The target was serine O-acetyltransferase from Francisella orientalis.

Target sequence: MVIGETAVVGNYVSLYHGVTLRSSGNPKLRHTKRHPTVEDEVIIGAGTKILGNITIGKHCRVSPNSVLMESMEPYTTALPIQIKIVHQLTQKINSAM

Starting nanobody, numbered sequentially along the chain: QVQLVESGGGSVQAGGSLRLSCAASGSTSSINIMAWFRQAPGKGREGVAVIYRGQPIYDAVKGRFTISQDNAKNTLYLQMNSLKPEDTAMYYCAADNREPTGFLFFGARQMDYWGQGTQVTVSS

Predicted complex (target, then binder):
């Protein structure tokens, strides 16, 4: 687990095994608030990397083994989705007729 | 536009079961995401289960609730088993036409269409 020096972690937060709260690595942001803020009651799944000066809102849930680089509104769940290629192939087959 | 109407709520003792239904009507052919949310008193509205293009992809309560869909009737279901008092809440059906790339962000502000809600009350 790695927690960057400007990271802020709220109350009742669960950070599972291997979670990382880091900066984006932009050298122009040295000496600034550049790490994530994780608000109260957030759960971050194992191995997930939260990168940059973003805010994870109250009561959010983040899937394991993910890379998150954008803020989340409170009471939001981040789930990975990866099905688009199969849909395109089906459409090409149907239109060839 | 899409209209959503929930039914099946009620009172039940702890350990019991309920099945919620959500009838969808209107322009439903473009809906990719359907979901159940709940809101307990003093809490925010939180996602409970979501189905993406007919595939259940999230269950907040580790297998006690099962989301399903009957596409022939445009009906979404939530089978709720082993109910606990902490499941007491207003339950909402929600729908959205997003085509996510990478992540699905599943929260109340991302859903375009909502039902009026059905109350579930679980007593000890």
């Amino acid at each position: 687990m790695v927690i960057g020096e400007t990271a802020v972690v709220g109350n009742y937060v669960s950070l599972y095994h291997g979670v990382t709260l880091r900066s984006s690595g932009n050298p122009k942001l040295r000496h600034t608030k550049r790490h994530p803020t994780v608000e109260d009651e957030v759960i971050i799944g194992a191995g997930t990397k939260i990168l940059g000066n973003i805010t994870i809102g109250k009561h959010c849930r983040v899937s394991p083994n993910s890379v998150l680089m954008e803020s989340m509104e409170p009471y939001t769940t981040a789930l990975p989705i990866q099905i688009k290629i199969v849909h395109q192939l089906t459409q090409k087959i149907n239109s060839a007729m | 536009q899409v209209q959503l109407v929930e039914s099946g709520g009620g009172s039940v003792q702890a350990g019991g079961s309920l099945r919620l239904s959500c009838a969808a009507s209107g322009s439903t052919s473009s809906i990719n995401i359907m979901a159940w949310f709940r809101q307990a008193p003093g809490k925010g509205r939180e996602g409970v289960a979501v189905i993406y293009r007919g595939q259940p992809i999230y269950d907040a309560v580790k297998g006690r609730f099962t989301i399903s869909q009957d596409n022939a009737k445009n009906t979404l279901y939530l089978q709720m088993n082993s109910l606990k008092p902490e499941d007491t809440a207003m339950y909402y059906c929600a729908a959205d036409n997003r085509e996510p790339t990478g992540f699905l962000f599943f929260g109340a502000r991302q859903m375009d269409y909502w039902g009026q809600g059905t109350q579930v009350t679980v007593s000890s």

All structures and effects described here came from computational prediction, and real binding may differ.

## Mutant 1

Predicted binding by F103I/F105W/G107D trailed far behind that of the running best, the starting nanobody. In its CDR3 loop, Phe103 had packed against target Ser66, Val67 and Ala78 through Pro80, and Phe105 against Leu68, Glu70, Met72, Thr76 and Ala78. Gly107 had only grazed the target. The mutant could not be placed reliably, so its contacts and each change's share of the loss were unknown.

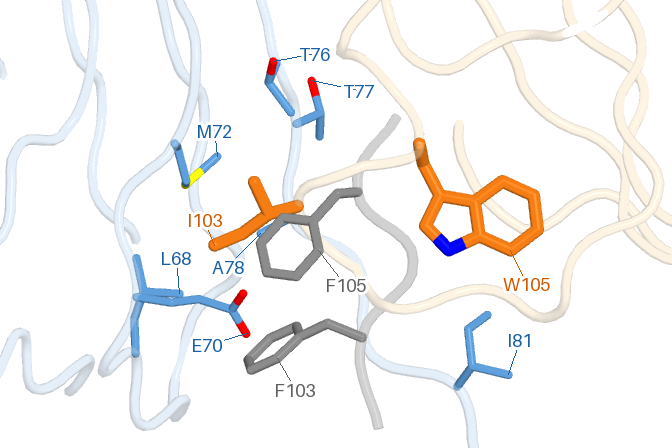
F103I/F105W overlaid on the earlier pose near target Leu68, Met72 and Ala78, with old side chains gray, new ones orange and target residues blue. These views use one predicted model apiece and draw its polar contacts as dashes; the text counts only contacts that most of the models share.

## Mutant 2

In simulations, F106Y/G107P/R109T was predicted to bind much less favorably than the running best, with no dependable pose. Binder Phe106 had packed on target Thr77 and hydrogen-bonded with it backbone to backbone, while Arg109 had formed a salt bridge with target Glu73. Threonine cannot supply that charge, and proline may have constrained the loop.

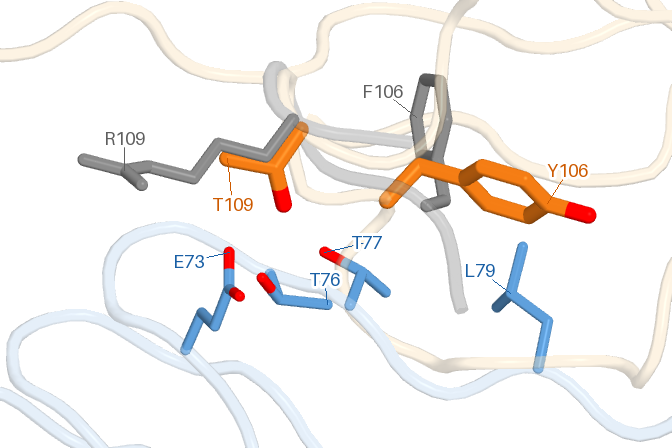
F106Y/R109T overlaid on the earlier pose, with target Glu73, Thr77 and Leu79.

## Mutant 3

Against the running best, T101Q/F103Y/F105H was predicted to be weaker. Binder Thr101 had made no lasting contact, but both phenylalanines had packed extensively. Smaller, more polar histidine may have suited target Leu68 and Met72 poorly, though the pose was too uncertain to tell.

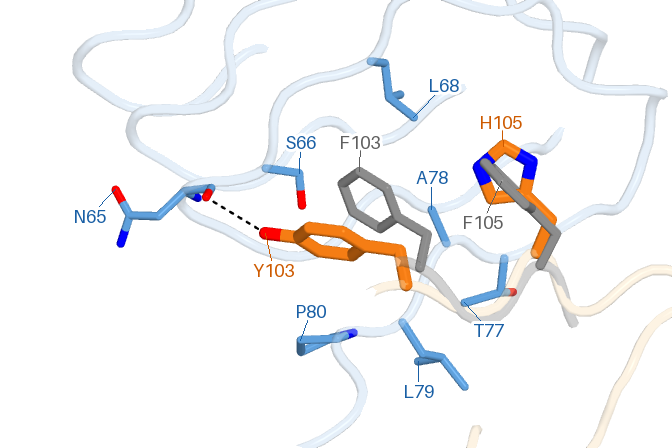
F103Y/F105H beside target Ser66, Leu68, Ala78 and Pro80.

## Mutant 4

Predicted binding by T101Y surpassed that of the running best. Where threonine had found no steady partner, the larger ring reached target Ile83, a hydrophobic contact that plausibly helped in this version of the loop. Binder Phe106 shifted its packing from target Thr77 to Leu79, Phe103 left Leu79, and framework Gly44 lost its backbone hydrogen bond to target Tyr75. T101Y was carried forward.

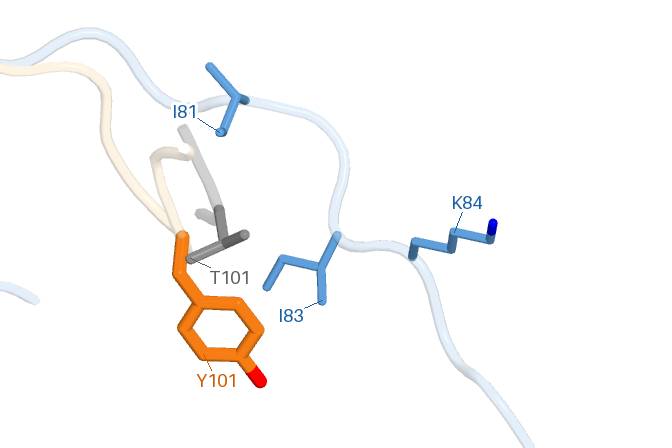
T101Y with target Ile81, Ile83 and Lys84.

## Mutant 5

In the modelled complex, F103I/L104T/Q110I was expected to bind far less favorably than the running best, and no trustworthy pose emerged. Binder Leu104 had packed on target Leu79 and paired with its backbone, whereas Gln110 had merely brushed target Glu73. Losing both the ring at 103 and the leucine probably removed useful hydrophobic surface.

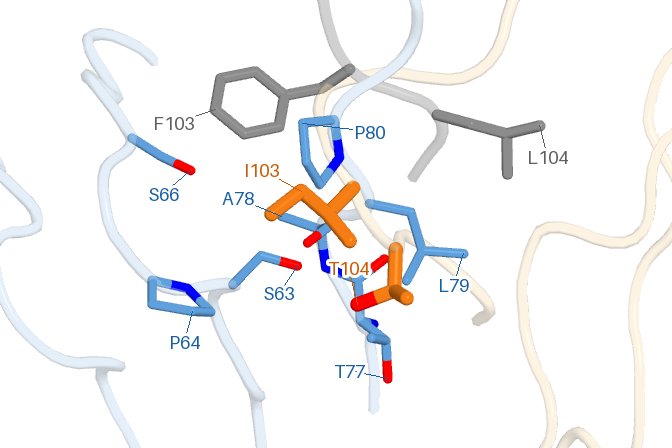
F103I/L104T overlaid on the earlier pose, with target Ser66, Leu79 and Pro80.

## Mutant 6

Compared with the running best, F103M/L104N/Q110A was predicted to be much weaker, again without a settled pose. Flexible methionine replaced the flat ring beside target Pro80, and polar asparagine replaced the leucine against target Leu79. Either could have cost packing, but neither was tested alone.

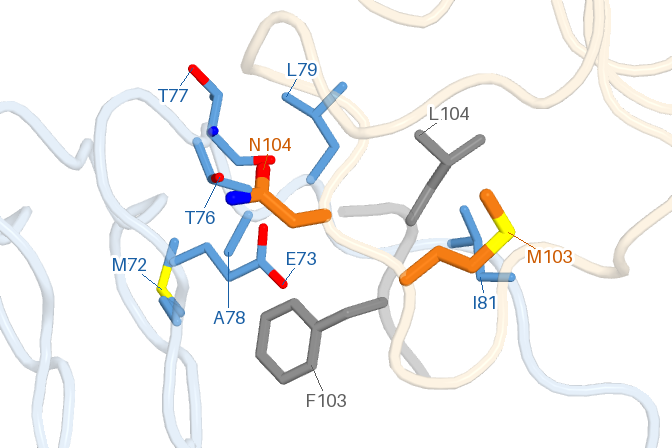
F103M/L104N overlaid on the earlier pose, with target Ala78, Leu79 and Ile81.

## Mutant 7

Computed binding by Y101Q/G102N/F105H fell far short of that of the running best. The changes removed the ring on target Ile83, added a side chain where binder Gly102 paired with the backbone of target Ile81, and again put histidine at 105. No convincing pose resulted, although two unfavorable mutants now shared that histidine.

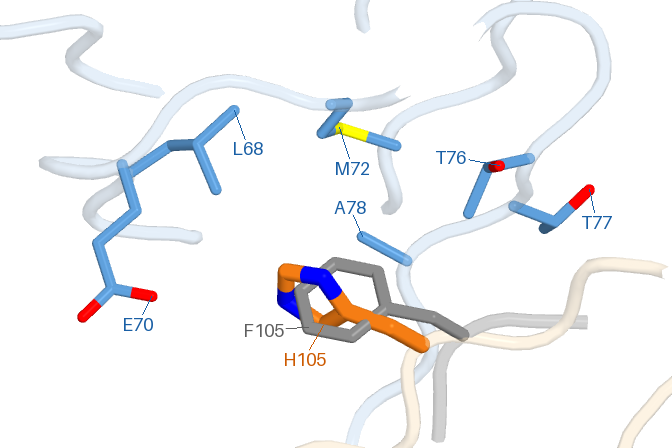
F105H among target Leu68, Glu70, Met72 and Thr76.

## Mutant 8

In simulations, F105Y was predicted to bind less favorably than the running best. The ring stayed on target Leu68, Met72, Thr76 and Ala78 but no longer packed on Glu70. Binder Gly44 regained its bond to target Tyr75, framework Glu46 hydrogen-bonded to target His59, and Phe103 returned to target Leu79. Those gains left the decline hard to explain; perhaps the new hydroxyl lacked a partner in this setting.

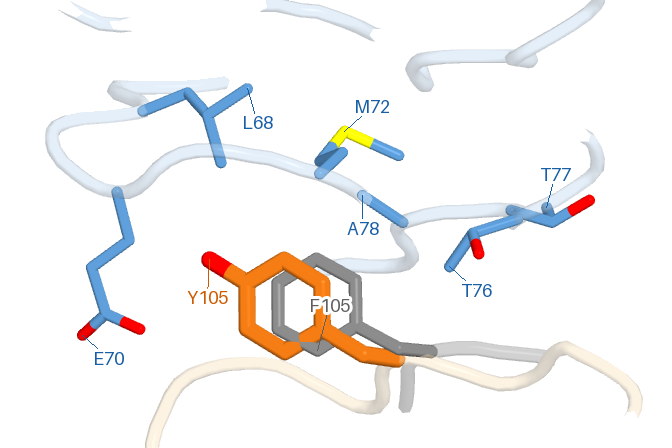
F105Y among target Leu68, Glu70, Met72 and Ala78.

## Mutant 9

Set against the running best, F103Y/F105Y/F106L was predicted to be stronger. Binder Tyr103 packed on target Ser66, Leu79 and Pro80, trading its other packing for a hydrogen bond to the backbone of Val67. Tyr105 packed as in the previous mutant. Leu106 kept the backbone bond with target Thr77 but left Leu79, as did CDR2 Ile57. The framework bonds from Gly44 and Glu46 reappeared, and Glu46 also packed on target Tyr75.

Since F105Y alone had fared worse, the gain presumably required one or both companion changes. All three were kept.

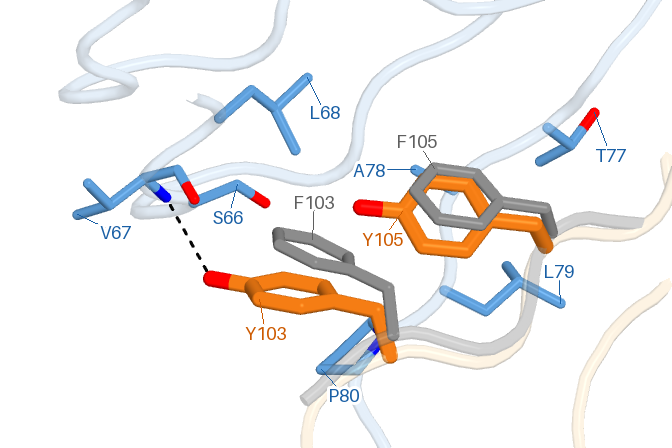
F103Y/F105Y with target Ser66, Val67, Leu68 and Pro80.

## Mutant 10

Predicted binding by G102R/Q110K exceeded that of the running best. Binder Arg102 retained glycine's backbone bond with target Ile81, and Lys110, like the glutamine before it, had no consistent contact. Tyr103 gained packing on target Leu68, while Glu46 lost its packing on target Tyr75. These contacts did not clearly explain the improvement, though replacing glycine may have steadied the loop. Both changes were carried forward.

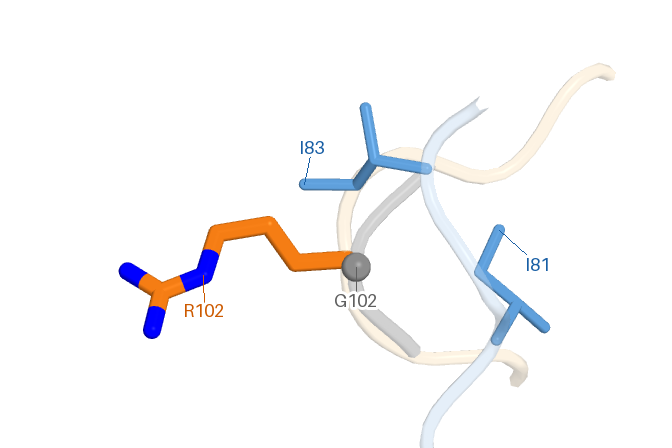
G102R beside target Ile81 and Ile83.

## Mutant 11

In simulations, Y101T was expected to bind about as favorably as the running best. By now binder Tyr101 no longer packed on target Ile83 and only skimmed Ile81 and Lys92; threonine still skimmed Ile81. The ring's earlier advantage had apparently faded as its neighbors changed. The running best kept Tyr101.

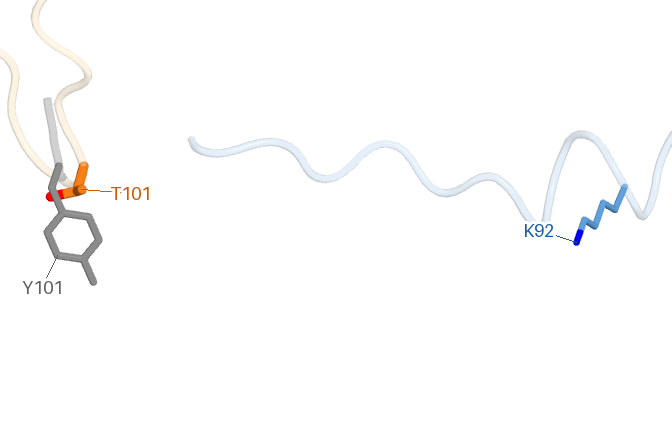
Y101T with target Lys92.

## Mutant 12

Relative to the running best, T28I/R102Q was predicted to be roughly equivalent and was not adopted. Binder position 28, in CDR1, had no steady contact with either side chain. Gln102 preserved the backbone bond with target Ile81, and Glu46 regained packing on target Tyr75. Arginine's charge therefore seemed unnecessary at 102.

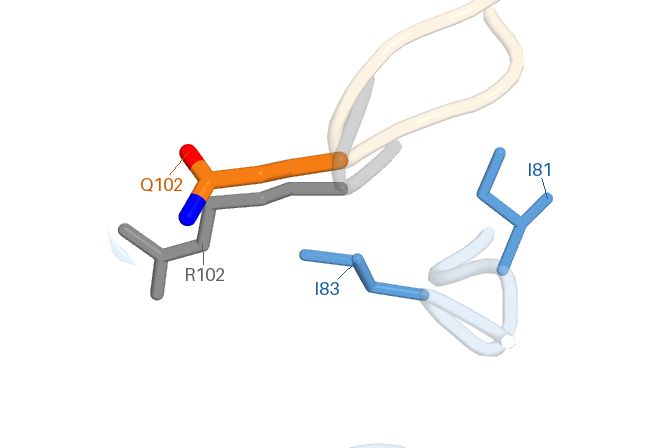
R102Q beside target Ile81 and Ile83.

## Mutant 13

Modelled binding by Y105F/L106F lagged far behind that of the running best, where binder Tyr105 now both packed on target Glu70 and hydrogen-bonded to it. Phe105 kept all the packing but could not make that bond. Phe106 held the backbone bond with target Thr77 and, along with Ile57, returned to target Leu79. Meanwhile, both framework hydrogen bonds disappeared, and CDR2 Tyr58 lost its packing on Thr77.

Extra packing on Leu79 apparently could not offset these losses. With Mutant 8, this suggested that tyrosine's value at 105 depended on its neighbors, possibly Leu106.

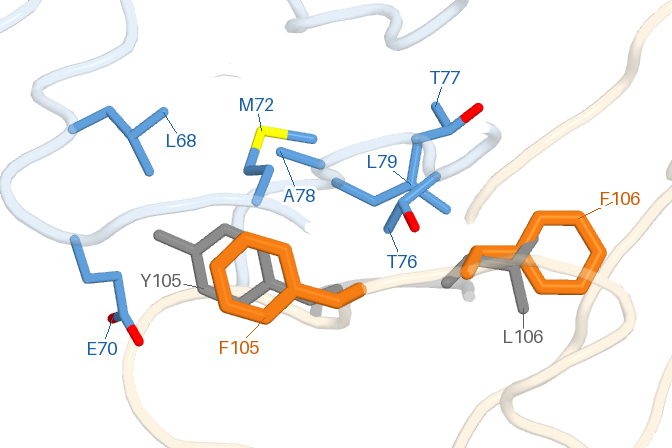
Y105F/L106F with target Glu70, Met72, Thr77 and Leu79.

## Mutant 14

In simulations, Y58L/Y105R/L106N was predicted to bind much less favorably than the running best and lacked a reliable pose. Binder Tyr58 had covered target Thr77 and Leu79, and Leu106 had paired with the Thr77 backbone. Arginine at 105 might have complemented target Glu70, but it likely made a poor substitute for a ring against Leu68 and Met72.

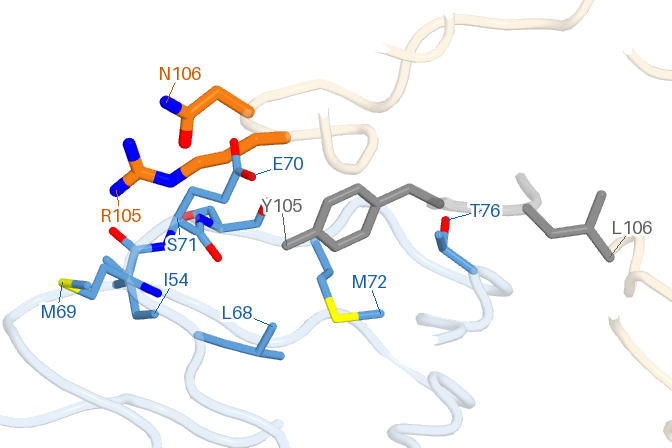
Y105R/L106N overlaid on the earlier pose, with target Leu68, Glu70 and Met72.

## Mutant 15

Compared with the running best, I57L/R102Q/R109G was predicted to be about equivalent and was not kept. Binder position 57 remained marginal, and Gln102 again paired with target Ile81. Gly109 gave up the salt bridge and packing with target Glu73, while Glu46 exchanged its bond to target His59 for packing on Tyr75. The salt bridge thus looked dispensable here, unless the other changes compensated.

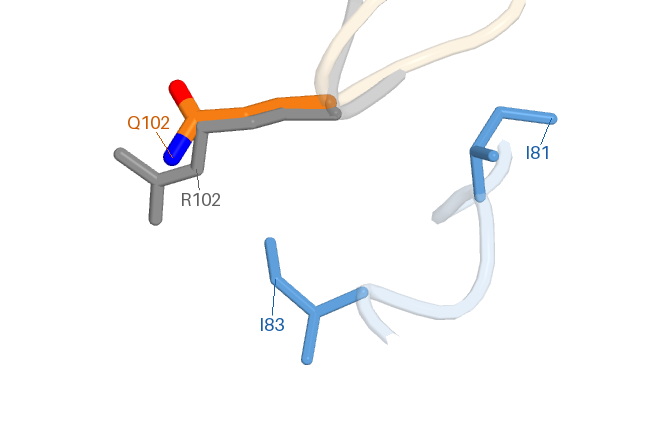
R102Q with target Ile81 and Ile83.

## Mutant 16

Predicted binding by Y101G resembled that of the running best, which stayed in place. Glycine still grazed target Ile81 but lost tyrosine's faint contact with Lys92, and binder Glu46 lost its bond to target His59. The side chain at 101 apparently contributed little in this loop.

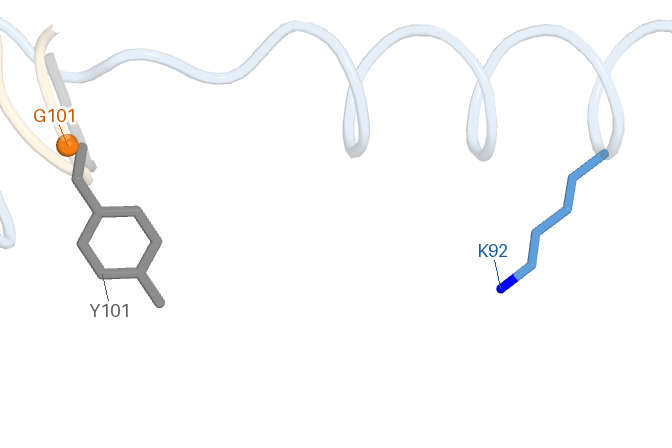
Y101G with target Lys92.

## What the predictions favor

The overall best was Mutant 10, carrying T101Y/G102R/F103Y/F105Y/F106L/Q110K. It had a confidently modelled interface and was predicted to bind far better than the starting nanobody.

Final sequence: QVQLVESGGGSVQAGGSLRLSCAASGSTSSINIMAWFRQAPGKGREGVAVIYRGQPIYDAVKGRFTISQDNAKNTLYLQMNSLKPEDTAMYYCAADNREPYRYLYLGARKMDYWGQGTQVTVSS

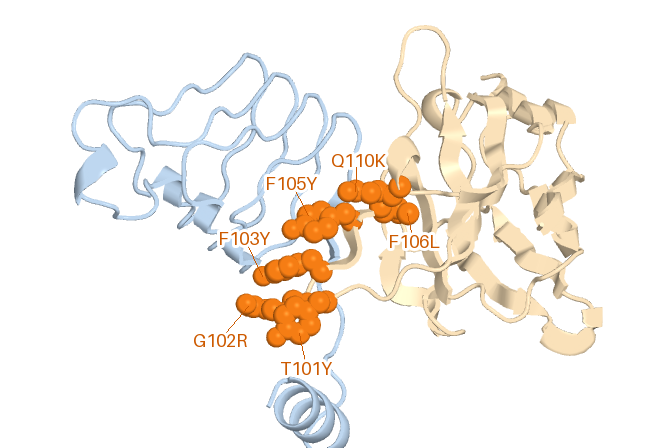
The final complex, with the target pale blue, the binder pale orange and side chains differing from the start as orange spheres.

The predictions favored a CDR3 running alongside the target's strand, with binder positions 102, 104 and 106 bonding backbone to backbone with target Ile81, Leu79 and Thr77. Between them, the preferred side chains were two tyrosines, each combining packing with a hydrogen bond: Tyr103 to the backbone of target Val67, and Tyr105 to target Glu70. They were favored together with Leu106, and Leu104 was retained throughout. Binder Tyr52, Tyr58 and Pro100 added packing along the same stretch, while framework Gly44 and Glu46 bonded to target Tyr75 and His59.

In the final loop, position 101 tolerated small residues, 102 accepted arginine or glutamine, and the Arg109 salt bridge appeared optional. The models argued against nonaromatic residues at 103, polar ones at 104, and histidine, arginine or tryptophan at 105, although each was tried only alongside other changes.